# Reading a minibinder interface through its mutations

The target was a bacterial 6-carboxy-5,6,7,8-tetrahydropterin synthase.

Target sequence: MGTYLLTVKGHFDAAHHLYDYPGECRELHGHTWDVEVTVEGTQLDEIGIVYDFKSLKDDLASVLADYDHVLINAVVPFDEISPTAENLARVICERLQERVASRVRVSEVAVWESPIARLVYRP

Starting binder sequence: GPLSPEMRRRAVARIDELAEQGLDFPEVVEEILQFFRDNGEDANDAAYQVLPEIAAITKRYLRRANQ

All structures and binding effects here were predicted rather than measured, and could be mistaken.

## 1. F25T and E30S

The double mutation F25T/E30S was classified as lowering predicted affinity. In helix 2 of the starting binder, Phe25 lay against the target's Asp13, Ala14, Ala15 and His69, while Glu30 hydrogen-bonded to target His29 and the backbone of Gly30. The candidate could not be placed reliably on the target. The shorter side chains probably gave up these contacts, though their separate effects were unresolved.

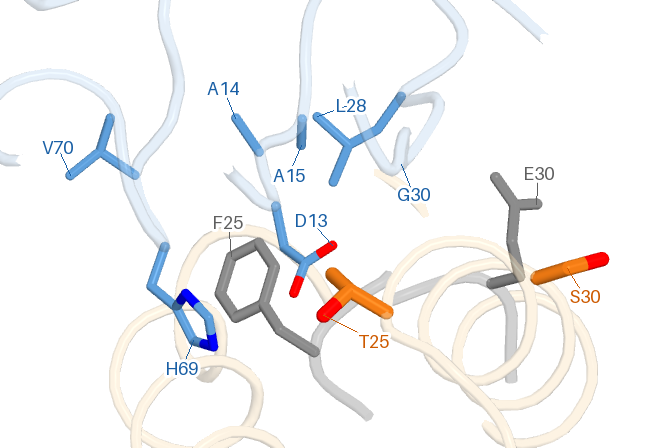
F25T and E30S, with old side chains in gray, new ones in orange, and target residues including Asp13, Ala15, Gly30 and His69 in blue. Dashes in these pictures mark polar contacts in a single prediction; the text follows the consensus of the predictions, so the two can differ.

## 2. Y48K

For Y48K, predicted binding to the target was much higher. Tyr48, in binder helix 3, had hydrogen-bonded to target His17 and rested against His17, Leu28 and Leu71. Lysine kept the hydrogen bond and the Leu71 contact, and binder Leu51 now reached target Ala15. A flexible chain may have let the helix settle better than the rigid ring did. This candidate became the baseline.

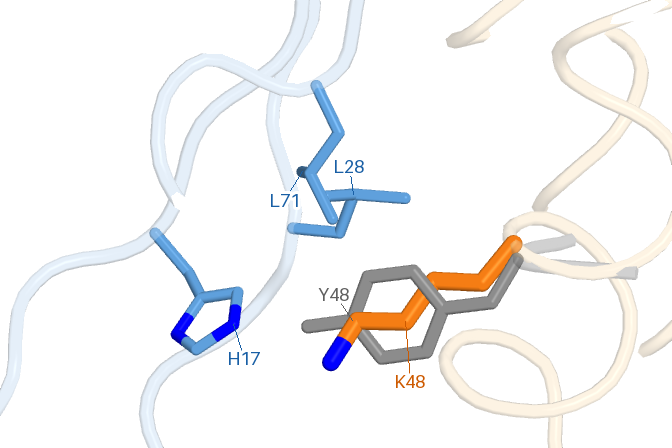
Y48K beside target His17, Leu28 and Leu71.

## 3. T58N

All told, the T58N variant was predicted to bind far more weakly than the baseline. Thr58 in binder helix 3 only grazed target His69, whereas asparagine hydrogen-bonded to it. The contacts did not explain the loss, a reminder that an added hydrogen bond need not be a net gain.

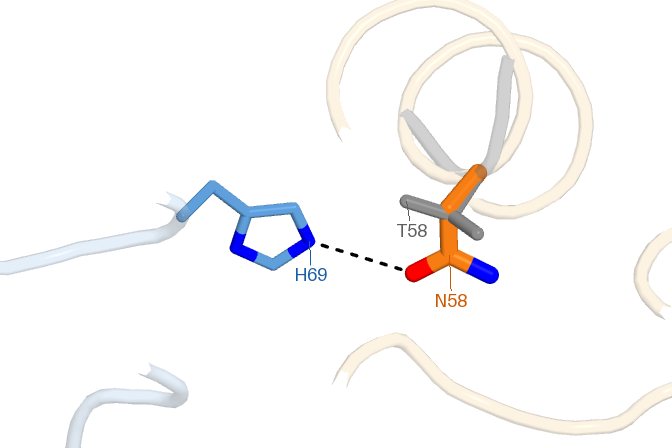
T58N beside target His69.

## 4. F25L

F25L was classed as strongly affinity-reducing in the predictions. Leucine at binder position 25 still met target Asp13, Ala14 and His69, but no longer Ala15. Binder Asn44 and Lys48 also lost their packing against target Leu28 and Leu71, respectively, although binder Thr58 gained a hydrogen bond to His69. Hydrophobicity alone apparently could not replace the reach and flat face of the phenyl ring.

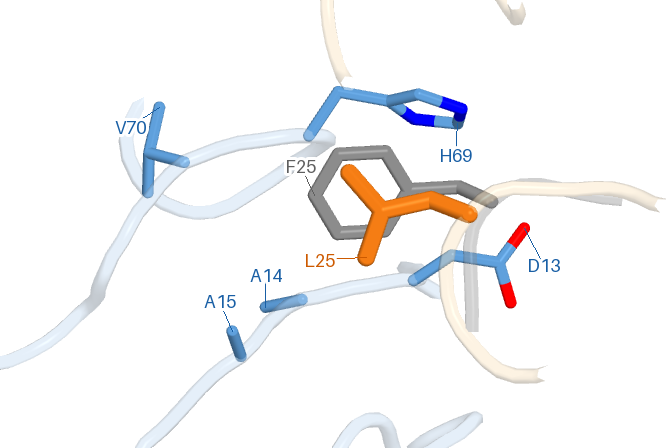
F25L among target Asp13, Ala14, Ala15, His69 and Val70.

## 5. L62E

For L62E, computed binding was higher. Leu62 in binder helix 3 had made no lasting contact with the target. Glutamate hydrogen-bonded to target His69, while also approaching the negative charge of target Asp13. The bond presumably outweighed that repulsion. L62E joined Y48K in the baseline.

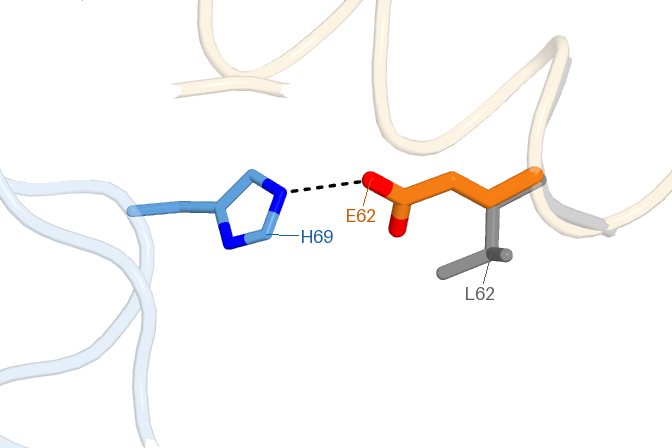
L62E beside target His69.

## 6. P26T

Overall, the P26T variant was expected to bind more weakly. In binder helix 2, threonine touched the same target residues as Pro26 had: Asp13, Gly30 and His31. The contacts therefore offered no clear cause, though a branched, polar side chain may have fitted less comfortably so near the target's backbone.

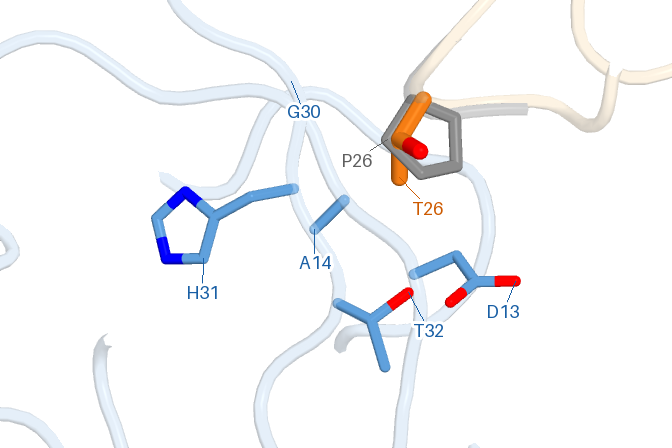
P26T near target Asp13, Gly30 and His31.

## 7. T58Y

The predictions classified T58Y as sharply affinity-reducing. Tyrosine leaned on target His69, which threonine had only brushed. However, binder Lys59 lost its own contact with His69, binder Phe25 lost target Ala15, and binder Glu62 no longer lay near target Asp13. The large ring seemed to gain its contact by displacing its neighbors.

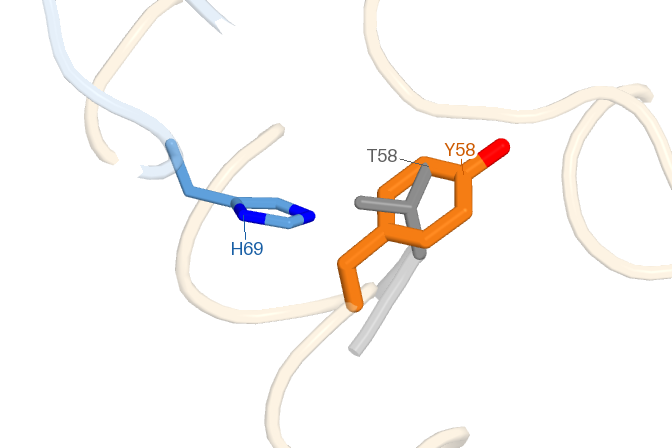
T58Y next to target His69.

## 8. E62Y

For E62Y, modelled binding was much lower. Tyrosine removed the like-charge pairing with target Asp13, but it also gave up the hydrogen bond to target His69 and found no stable partner. Binder Phe25 lost target Ala15 as well. This supported the inference that glutamate's bond was worth its electrostatic cost.

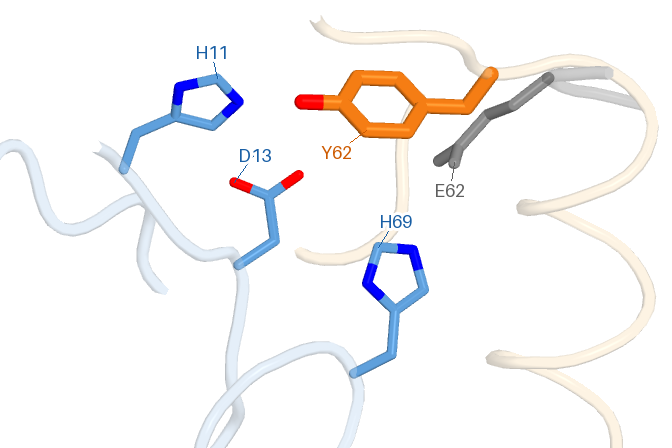
E62Y with target His11, Asp13 and His69.

## 9. A55K

On balance, the A55K variant was predicted to bind more weakly. Both side chains contacted target His69 from binder helix 3, and binder Lys59 even gained a salt bridge to target Asp68. No lost contact accounted for the result. Possibly a long, charged chain was harder to accommodate where a methyl group had sufficed.

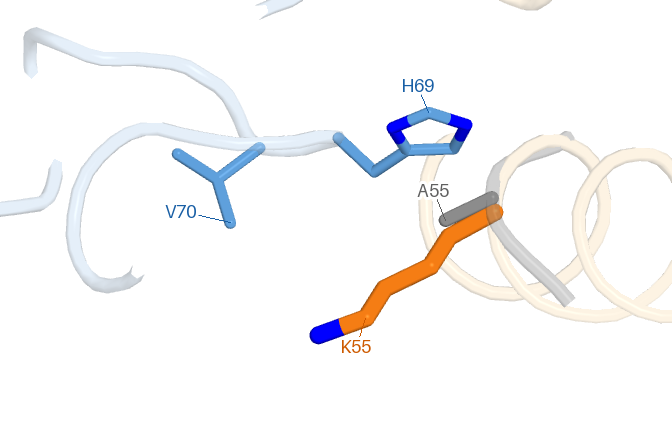
A55K beside target His69 and Val70.

## 10. L51V and E62M

The L51V/E62M pair was classed as reducing computed affinity. In binder helix 3, Leu51 had spanned target Ala15 and Leu71, whereas the shorter valine met Val70 instead. Binder Met62 only skimmed target His69, without glutamate's hydrogen bond. Either mutation could have caused the decline.

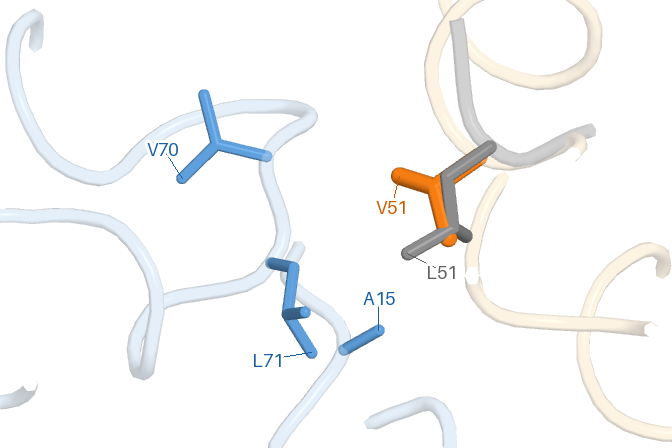
L51V among target Ala15, Val70 and Leu71.

## 11. P26L

For P26L, predicted binding fell steeply. Leucine retained proline's contacts with target Asp13, Gly30 and His31, but binder Phe25 and Val29 both lost target Ala15, and binder Asp24 was no longer near Asp13. Extra bulk at position 26 probably propped helix 2 away from the surface.

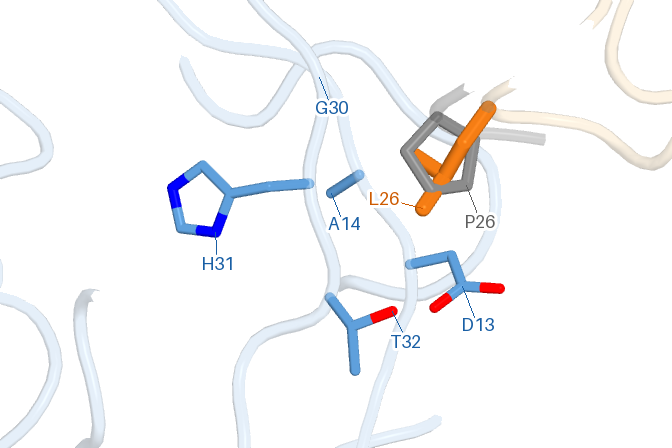
P26L near target Asp13, Gly30 and His31.

## 12. N44Q

All told, the N44Q variant bound more weakly in the predictions. Like Asn44 in binder helix 3, glutamine lay against target Glu27 and Leu28 and hydrogen-bonded to the Leu28 backbone. Elsewhere, binder Arg37 lost its salt bridge to Glu27, and binder Leu51 lost target Ala15. Keeping the same bond with an extra methylene may have shifted the surrounding interface.

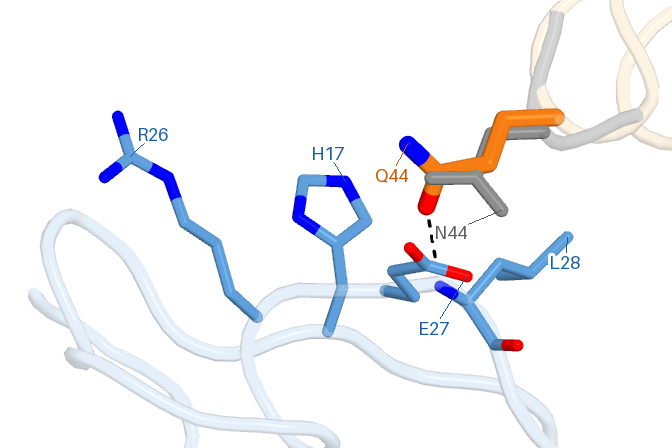
N44Q with target His17, Arg26, Glu27 and Leu28.

## 13. E30L and K48M

Together, E30L and K48M were classified as greatly reducing predicted affinity. Binder Leu30 made no persistent contact, forfeiting the hydrogen bonds to target His29 and Gly30. Binder Met48 touched target Leu28 instead of Leu71 and lacked the bond to His17, while binder Val29 traded target Ala15 for Leu28. Removing polar anchors was the likely cost, but neither mutation was tested alone.

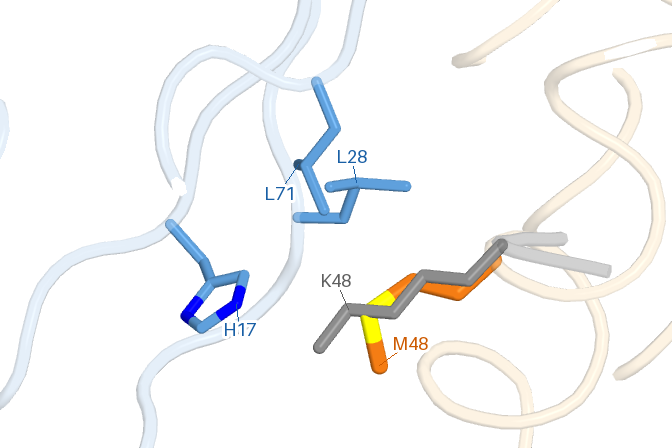
K48M beside target His17, Leu28 and Leu71.

## 14. F25W

For F25W, expected binding was far lower. Tryptophan kept phenylalanine's partners and added target Val70, and binder Lys48 gained target Leu28. Yet binder Val29 and Leu51 both lost target Ala15, and binder Glu62 moved away from target Asp13. The larger ring apparently crowded out other packing. Taken with F25L, this suggested a narrow size preference.

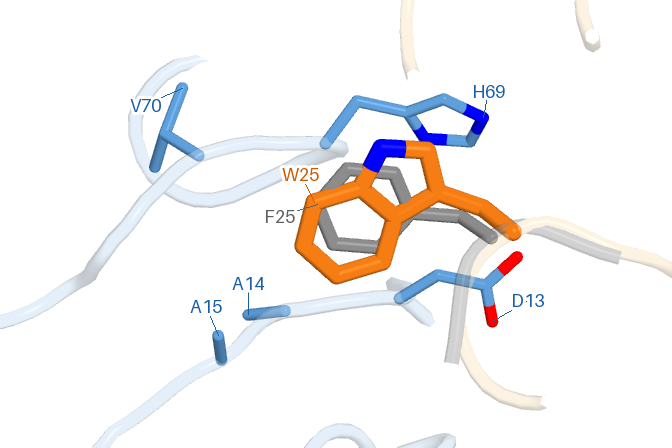
F25W among target Asp13, Ala14, Ala15, His69 and Val70.

## 15. R37K

Overall, the R37K variant was predicted to bind about as well as the baseline. Lysine preserved arginine's salt bridge from binder helix 2 to target Glu27, suggesting that positive charge mattered more than the group carrying it. The baseline kept Arg37.

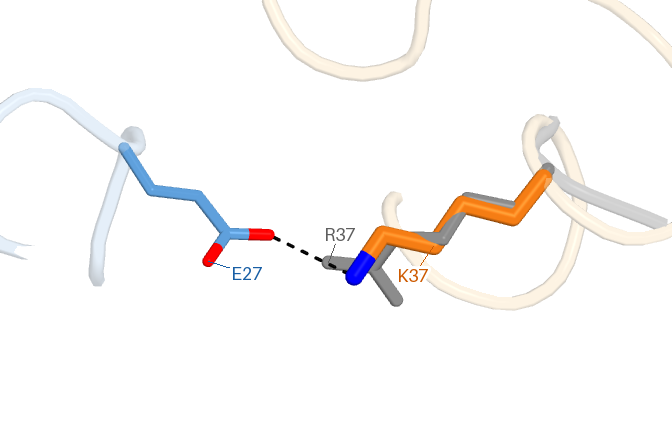
R37K beside target Glu27.

## 16. D24N and P26A

The D24N/P26A pair was classed as affinity-enhancing in the predictions. Asp24, in a binder loop, had sat near the like charge of target Asp13. Neutral asparagine rested against that residue and hydrogen-bonded to target Thr32. Binder Ala26 kept target Gly30 and His31 but no longer touched Asp13. Farther away, binder Thr58 gained a hydrogen bond to target His69, and binder Lys48 exchanged target Leu71 for Leu28.

Charge relief and a compact residue at position 26 were both plausible contributors, and the pairing could not separate them. Both mutations entered the baseline.

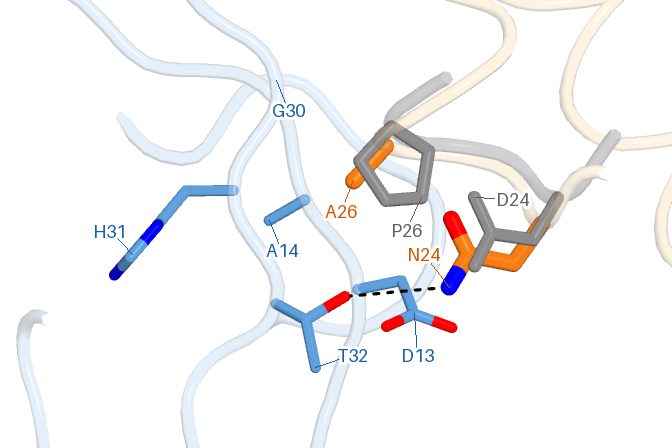
D24N and P26A near target Asp13, Gly30, His31 and Thr32.

## 17. V29Y and A55H

For V29Y with A55H, computed binding was much lower. Val29 in binder helix 2 had fitted against target Ala15 and Gly30, and binder Ala55 against target His69. No dependable arrangement of the complex emerged, so the new contacts were unknown. One or both rings may have been too large for these sites.

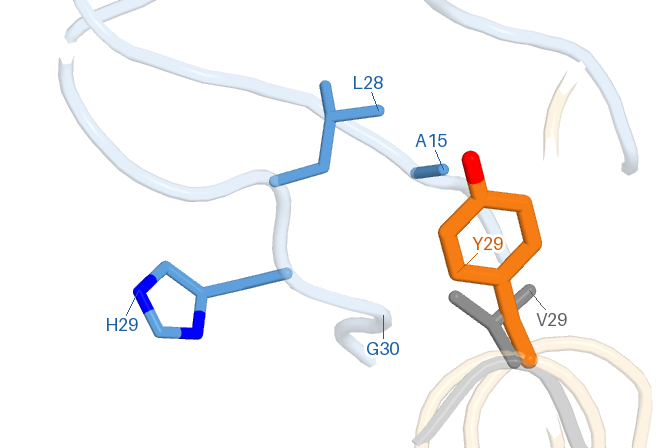
V29Y with target Ala15, Leu28, His29 and Gly30.

## 18. K48G and E62T

All told, the K48G/E62T variant was predicted to bind more weakly. Binder Gly48 lost the hydrogen bond to target His17 and scarcely reached Leu28. Binder Thr62 had no consistent target contact, so the bond to His69 disappeared too. Both residues were probably too short, though their shares of the loss were unknown.

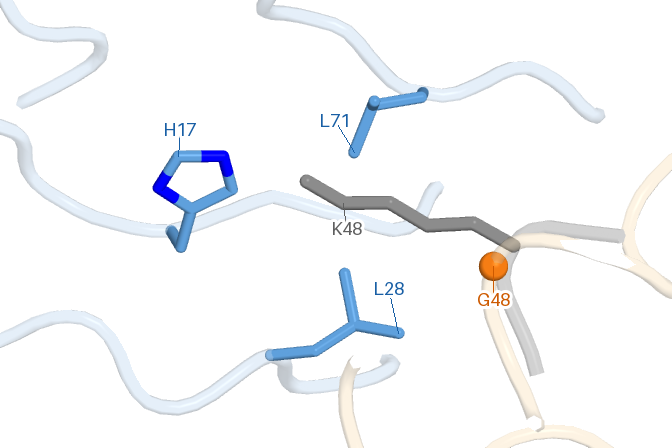
K48G beside target His17, Leu28 and Leu71.

## The resulting design

The best design was candidate 16, which carried D24N, P26A, Y48K and L62E. It was predicted to bind far better than the starting binder, with a confidently modelled interface.

Final binder sequence: GPLSPEMRRRAVARIDELAEQGLNFAEVVEEILQFFRDNGEDANDAAKQVLPEIAAITKRYERRANQ

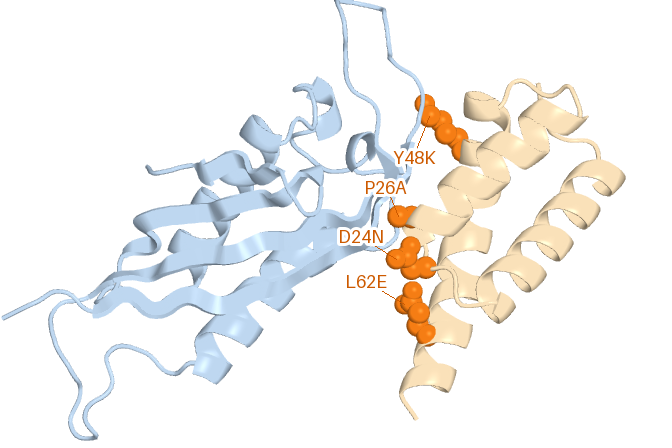
The whole final complex, with the target in pale blue, the binder in pale orange, and side chains that differ from the start as orange spheres.

## What this target wanted from a binder

The predictions favored closely fitted hydrophobic packing around target Ala15, supplied by binder Phe25, Val29 and Leu51. Phenylalanine outperformed both leucine and tryptophan, and many weaker candidates lost a contact with Ala15. Compact binder residues were preferred at position 26, facing target Gly30 and His31, and at position 55, facing target His69. At binder position 58, threonine was strongly preferred to asparagine or tyrosine.

Around this packing, the favored designs had polar side chains of suitable reach. Binder Glu30 bonded to target His29 and Gly30, binder Asn44 to the target's Leu28 backbone, binder Lys48 to target His17, and binder Glu62 to target His69. Either arginine or lysine served at binder position 37, opposite target Glu27. Neutral Asn24 was favored in the binder loop, at least in combination with Ala26.

The predictions argued against adding bulk at the snug positions, replacing hydrogen-bonding residues with nonpolar or very short ones, and accepting one new contact at the expense of the packing around it.